Client: The target is an Ig-like domain-containing protein from Characiphysae, possibly just one domain of it.

Target sequence: CKSMDPISPDQSSISITKGSTITLSCTYTVSARSLHWYQQKPGSRPEFLILIIESTKDVTRAQQPDPRLSIKLHKKEQKVDLEISSNAVSDSALYYCALEPTVTETHQALY

My starting design, a 68-residue minibinder: SGEERVFEDENGNLVAEYIGDDGTVVIMQQPASNLSPEEKELRKEDLRYALEIAIEAVKKEKAKKKKQ

In silico complex, binder last:
Amino acid sequence: CKSMDPISPDQSSISITKGSTITLSCTYTVSARSLHWYQQKPGSRPEFLILIIESTKDVTRAQQPDPRLSIKLHKKEQKVDLEISSNAVSDSALYYCALEPTVTETHQALY
Amino acid sequence: SGEERVFEDENGNLVAEYIGDDGTVVIMQQPASNLSPEEKELRKEDLRYALEIAIEAVKKEKAKKKKQ
Repeated sequence: CKSMDPISPDQSSISITKGSTITLSCTYTVSARSLHWYQQKPGSRPEFLILIIESTKDVTRAQQPDPRLSIKLHKKEQKVDLEISSNAVSDSALYYCALEPTVTETHQALY
Repeated sequence: SGEERVFEDENGNLVAEYIGDDGTVVIMQQPASNLSPEEKELRKEDLRYALEIAIEAVKKEKAKKKKQ
């Protein structure tokens, strides 16, 4: 991979089949404290969906959580997944991943 | 308070970064190589907004730990 970015989505877009389960993935290259997913539906501003604390796997969800969403951390591959079950066409959106690096990685990642 | 930056990297990806006075750092990235220059500018605006939402989420999570 030519990307040196601390976090990168594995896919740029998705096709939604009604009733399916979709897994979106991002790969991170730095030590992370938390990993996050955000959604932007057409015509709307981005909104927070879910985050996971890398060390404890503790999960924080948005205020009105969508029960179809789950987050899965693959520490060995440095990959974080958002799984969306029972999809509808309305789940077609832009999805964003984000991270908060650890303090040690922050000092090393001065670009 | 802190500094927010949204920029295009060498690979045509859009990157949003926040570095706060309290040591909080948040980083987001979106592939943008297939976007027109106009589309990239619109995406940067949305990415900045998403970054601000992410900063709030991190601060809220940290604040919950301090109230223990």

Where does it sit?

Consultant: Against a site made mostly of strands. The binder's third strand pairs with the target's backbone at L99, while its helix lies across the target's Y38, P46, F48 and Y96 and reaches R33 and E100. All structures and outcomes here are computed predictions rather than measurements. Each trial is compared with the parent, the best design so far.

Client: Say the binder gets E61Q. Gain, loss, or no real change in binding?

Consultant: No real change is predicted. On the binder's helix, E61 forms a salt bridge with the target's R33. Glutamine substitutes a hydrogen bond and still rests on the target's I53, so the charge seems dispensable. A tie leaves the parent in place.

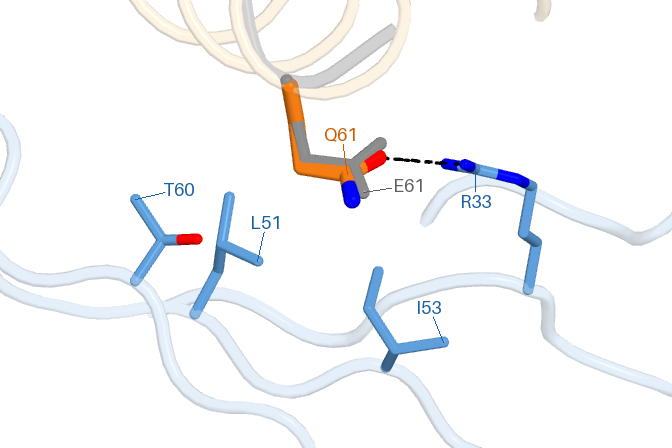
E61Q near the target's R33, L51, I53 and T60, with the old side chain gray, the new one orange and target residues blue. The close-ups each come from a single predicted structure, whose polar contacts are dashed; the description keeps to bonds found in a majority of the models.

Client: True or false: V25I would outperform the parent.

Consultant: False, the two are predicted to tie. In the binder's third strand, valine touches the target's P101 and T106, whereas isoleucine keeps only P101. The extra carbon appears to buy nothing, and V25 stays.

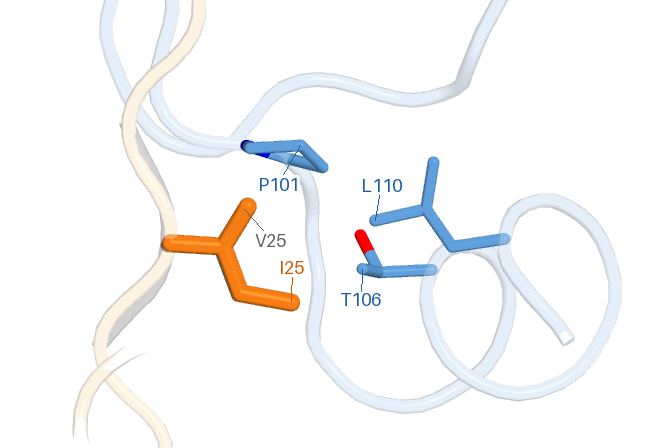
V25I beside the target's P101, T106 and L110.

Client: Would a variant with I27F, Y49F and I53F outcompete the parent?

Consultant: No, it is expected to lose badly. On the strand, F27 keeps the backbone bond to the target's L99 but shifts its packing from L99 to P101. On the helix, F49 loses the target's R45, and F53 leaves F48 for R45 and P46. The binder's A57 also loses F48. Uncovering that aromatic ring may be costly, but no single replacement can be blamed.

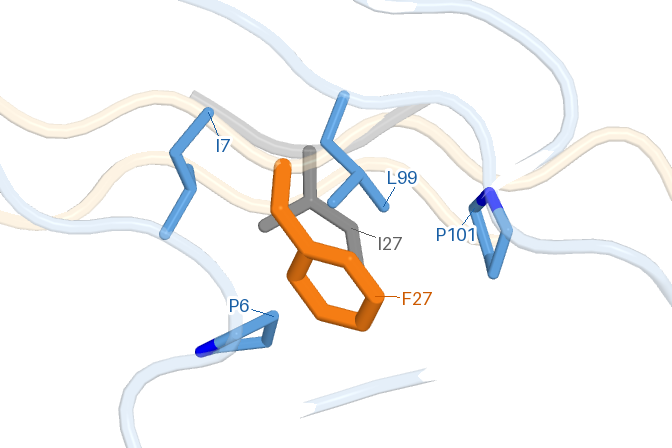
I27F among the target's P6, I7, L99 and P101.

Client: Is V15H with R43I and A54I an upgrade?

Consultant: No, a large predicted downgrade, with no reliable placement on the target. In the parent, V15 on the second strand only grazes the target's D5, while the helix's R43 and A54 lie against the target's L94 and Y38. A branched side chain might not fit where alanine does, though that is a guess.

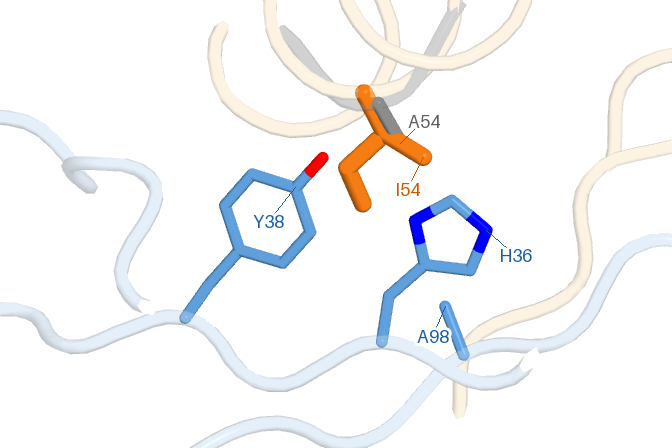
A54I with the target's H36, Y38 and A98.

Client: Any binding penalty from A50K with E61Y?

Consultant: Yes, a heavy one is predicted, and the binder has no dependable position. The helix's A50 normally nestles against the target's P46, and E61 pairs with R33. Tyrosine cannot make that salt bridge, but neither can the tolerated glutamine. I suspect the long, charged lysine, although the ring's bulk could also matter.

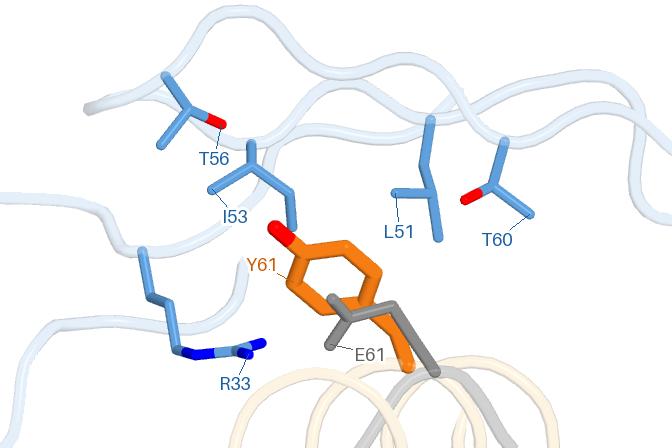
E61Y laid onto the earlier design's pose, near the target's R33, L51, I53, T56 and T60.

Client: Do E45D, A50K and K62R together impair binding?

Consultant: Yes, predicted binding is severely impaired, again without a clear docking arrangement. Two of these helix replacements look mild: E45 has no consistent target contact, and arginine retains the charge K62 uses to pair with the target's E100. A50K is common to this trial and the previous one, suggesting that lysine is unwelcome beside the target's P46.

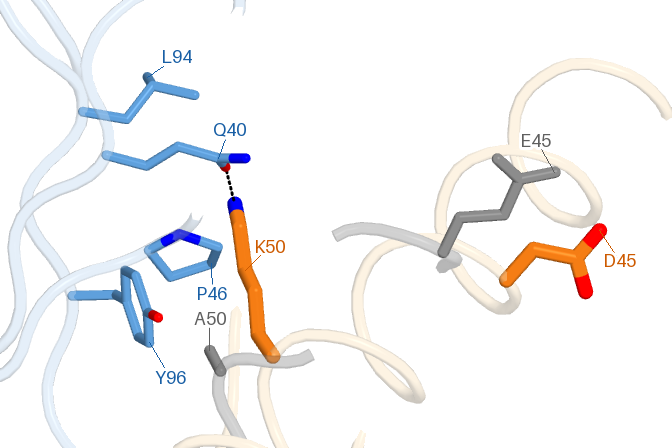
A50K and E45D with the target's Q40, P46, L94 and Y96.

Client: Suppose I put in N11S, V26F and A50M. Gain, loss, or no real change?

Consultant: A large loss is computed. Loop position 11 stays marginal to the interface. The strand's V26 only brushes the target's L99, whereas phenylalanine meets H36, A98, L99 and E100. M50 reaches beyond P46 to Y38 and Y96. Yet the binder's M28 loses the target's Y38, and its Q29 loses S8, so the added bulk may displace existing packing.

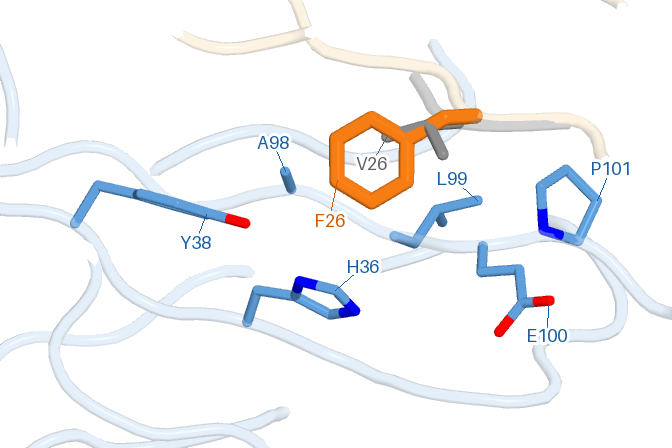
V26F amid the target's H36, Y38, A98, L99, E100 and P101.

Client: True or false: A54M with K62N would beat the parent.

Consultant: False, it is predicted to fall far behind. M54 spreads from the target's Y38 to H36, A98 and L99. N62 hydrogen-bonds to R33 and E100, giving up lysine's salt bridge. The binder's A57 loses the target's F48, so methionine may be propping the helix away.

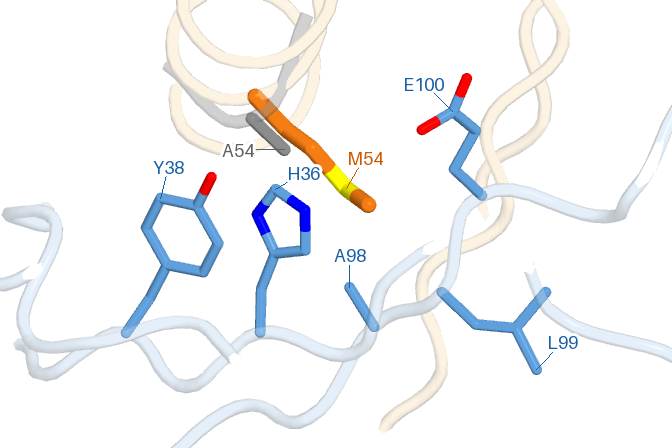
A54M against the target's H36, Y38, A98, L99 and E100.

Client: Would V26I with A54F outcompete the parent?

Consultant: No, it is expected to lose by a wide margin, and its placement is uncertain. Both enlarge binder side chains, near the target's L99 and Y38 respectively. Isoleucine, methionine and phenylalanine at 54 all appear in much poorer designs. That suggests room only for something small, though none is tested alone.

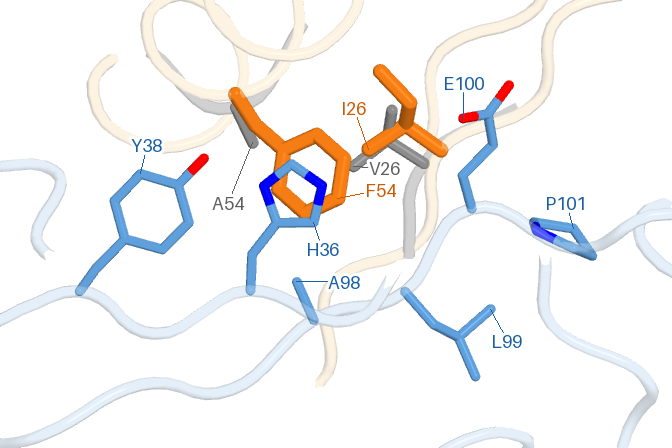
A54F and V26I with the target's H36, Y38, A98, L99, E100 and P101.

Client: Is N13H with V26P an upgrade?

Consultant: No, a predicted downgrade. In the second strand, H13 turns a faint contact with the target's D5 into a hydrogen bond, while P26 only skims L99, E100 and P101. The binder's Q29 loses the target's S8. Proline lacks a backbone NH and may disturb the third strand enough to outweigh the new bond.

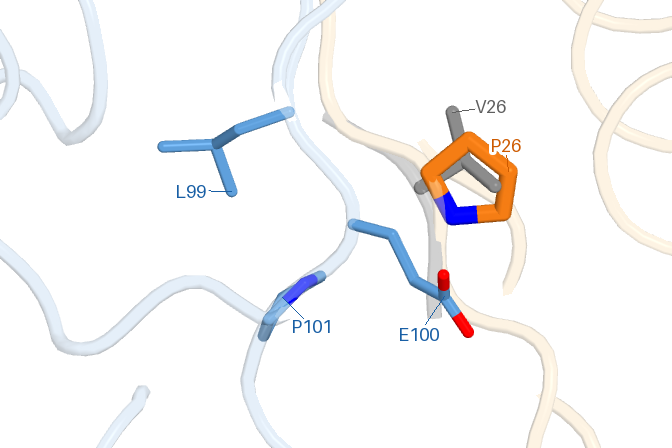
V26P beside the target's L99, E100 and P101.

Client: Any penalty from V25T with K62L?

Consultant: None is predicted, and no bonus either, so the parent stays. Threonine, shaped much like valine, keeps the target's P101 and T106. L62 loses the salt bridge to E100 and scarcely reaches R33. That bridge looks inessential, although new contacts may compensate: the binder's I27 meets the target's P101, and its E61 hydrogen-bonds to T60.

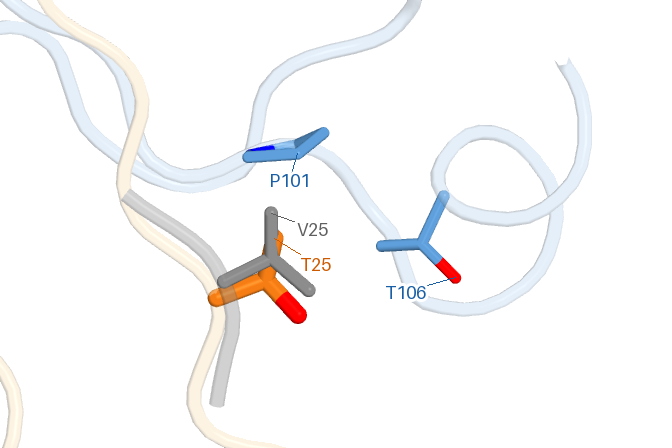
V25T next to the target's P101 and T106.

Client: Do E61K, K62A and K65I impair binding?

Consultant: Yes, modelled binding is impaired. K61 still touches the target's I53 but puts a positive charge where glutamate paired with R33. A62 loses lysine's contacts, and I65, previously off the interface, hardly touches R33. Removing both salt bridges and reversing a charge may be too much for this end of the helix.

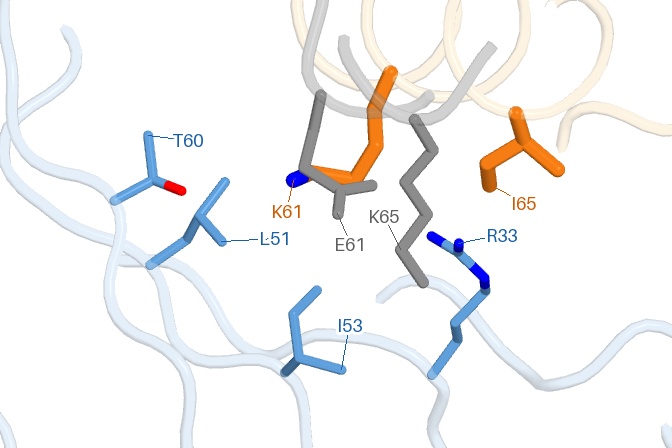
E61K and K65I near the target's R33, L51, I53 and T60.

Client: Say I combine I53M with E61Q. Gain, loss, or no real change?

Consultant: A predicted gain, making this the new parent. The binder's M53 keeps the target's Y38 and exchanges F48 for E47. Q61 stays on the target's I53 without the salt bridge. The binder's A54 gains a hydrogen bond from its backbone to Y38, though I27 loses its packing on L99. Since E61Q alone ties, methionine is the likelier cause, perhaps because its flexible chain lets the helix settle.

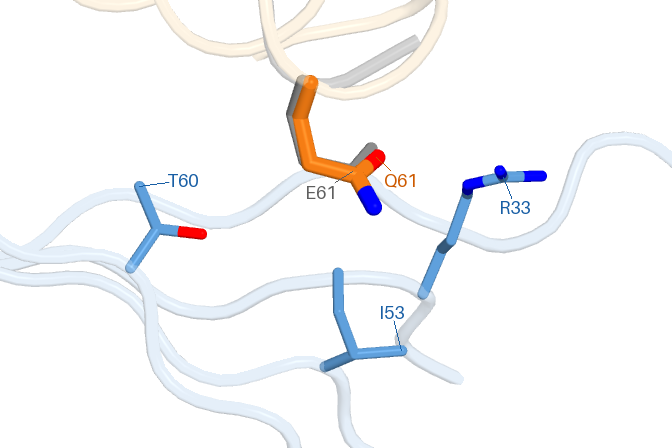
E61Q with the target's R33, I53 and T60.

Client: True or false: adding D46F and Q61W would outperform this parent.

Consultant: False, it is predicted to do far worse, with no trustworthy docked structure. The helix's D46 hydrogen-bonds to the target's Q40 and touches P46, and phenylalanine cannot supply that bond. Tryptophan adds considerable bulk by the target's I53. Either could be responsible.

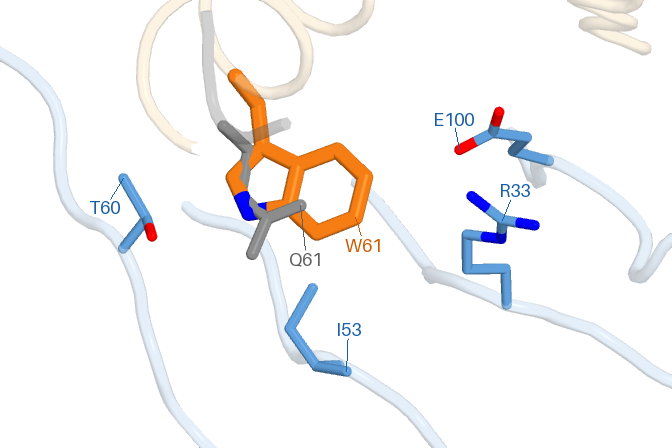
Q61W near the target's R33, I53, T60 and E100.

Client: Would P31M with A50V outcompete the parent?

Consultant: No, it is expected to lose. In the loop after the third strand, M31 touches the target's P9 and S12 just as proline does. V50 adds Y38 and Y96 to P46, while the binder's K62 loses the target's R33. Like methionine at 50, valine makes more contacts in a poorer design, hinting that even modest growth crowds this spot.

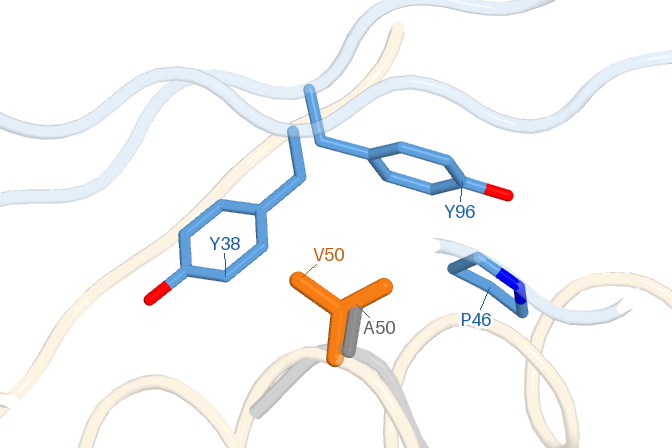
A50V among the target's Y38, P46 and Y96.

Client: Is Q30P an upgrade?

Consultant: Yes, a predicted upgrade, and it joins the parent. Both residues lie on the target's Y96, but the neighbors shift. The binder's Q29 gains a hydrogen bond to the backbone of the target's I7 and packs against P9 instead of D5. Its P31 loses P9, and its R43 loses L94. Proline may hold the strand's end in a favorable shape.

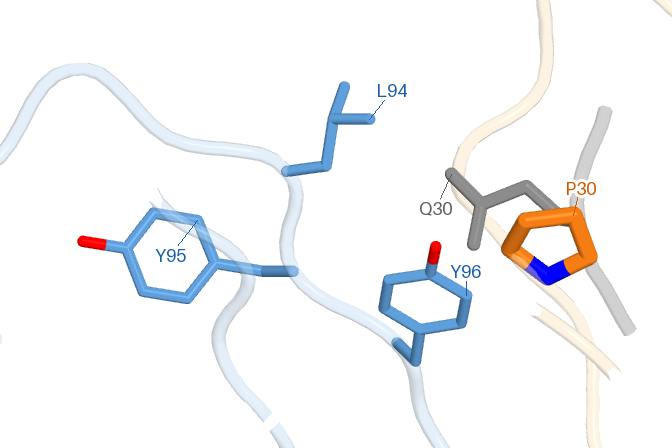
Q30P beside the target's L94, Y95 and Y96.

Client: Any penalty from V26A, P30L and A32V?

Consultant: Yes, a steep predicted penalty. A26 gains a backbone bond with the target's L99, and L30 still meets Y96, but the loop's V32 loses alanine's light touch on P9 and Q11. The binder's Q29 loses its bonds to the backbone of the target's I7 and C97, and P31 leaves L94. That fits a role for proline at 30, without isolating it.

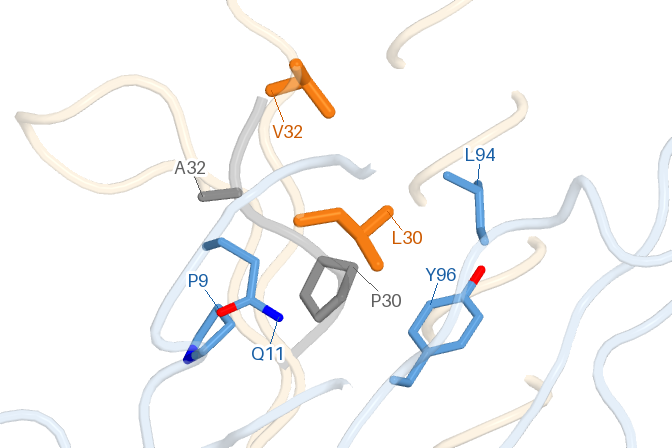
P30L and A32V with the target's P9, Q11, L94 and Y96.

Client: Does Q61E impair binding?

Consultant: No, predicted binding is left intact, and the parent keeps Q61. Glutamate turns the hydrogen bond that glutamine makes to the target's R33 in this parent into a salt bridge, still touching the target's I53. The tie echoes the first trial and supports crediting M53 for the earlier gain.

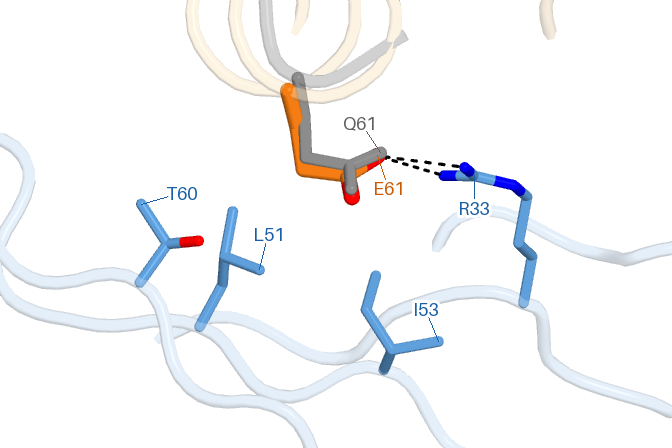
Q61E near the target's R33, L51, I53 and T60.

Client: Suppose I make Q29T, P31A and K65R. Gain, loss, or no real change?

Consultant: A gain is predicted, and all three carry forward. T29 gives up hydrogen bonds to the target's D5 and I7, but packs against I7 and S8 and stays paired with C97. A31 loses the target's L94, keeps Y95, adds W37, and forms backbone hydrogen bonds with Y95 and Q11. Threonine suits strands, and alanine supplies the NH that proline lacks, so extended pairing may explain the gain. It comes despite R65 approaching the target's like-charged R33, and the binder's Q61 and K62 losing their bonds to R33 and E100. The individual contributions remain unknown.

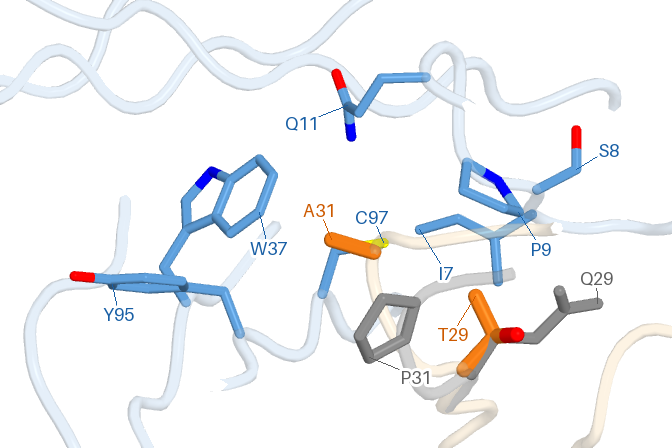
Q29T and P31A with the target's I7, S8, P9, Q11, W37, Y95 and C97.

Client: Which design is best overall?

Consultant: That one, carrying Q29T, Q30P, P31A, I53M, E61Q and K65R. It has a confidently modelled interface and is predicted to bind far better than the start.

Final sequence: SGEERVFEDENGNLVAEYIGDDGTVVIMTPAASNLSPEEKELRKEDLRYALEMAIEAVKKQKAKRKKQ

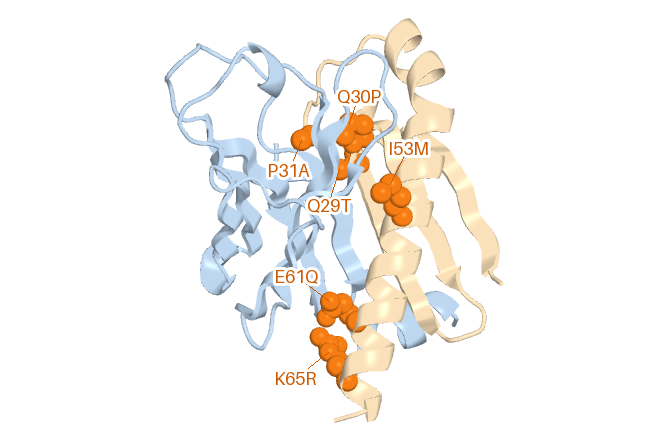
The whole final complex, with the target pale blue, the binder pale orange and side chains that differ from the start as orange spheres.

Client: What does this target want from a binder?

Consultant: The predictions favor backbone pairing, with binder positions 27, 29 and 31 bonded to the target's L99, C97 and Y95, and loop residues 33 and 34 bonded to Q11 and S12. Along that stretch they favor hydrophobic I27 and M28, threonine at 29, proline at 30 and alanine at 31.

On the helix, they favor small alanines at 50 and 54 against the target's P46 and Y38, flexible methionine at 53, and a polar residue at 46 for the target's Q40. Position 61 accepts glutamine or glutamate, and salt bridges there or at 62 seem individually optional.

They lean against bulk at 50 and 54, aromatics at 46 or 61, and replacing V26, though those warnings all come from combined replacements. Here, extra contacts from a larger side chain often accompany weaker predicted binding.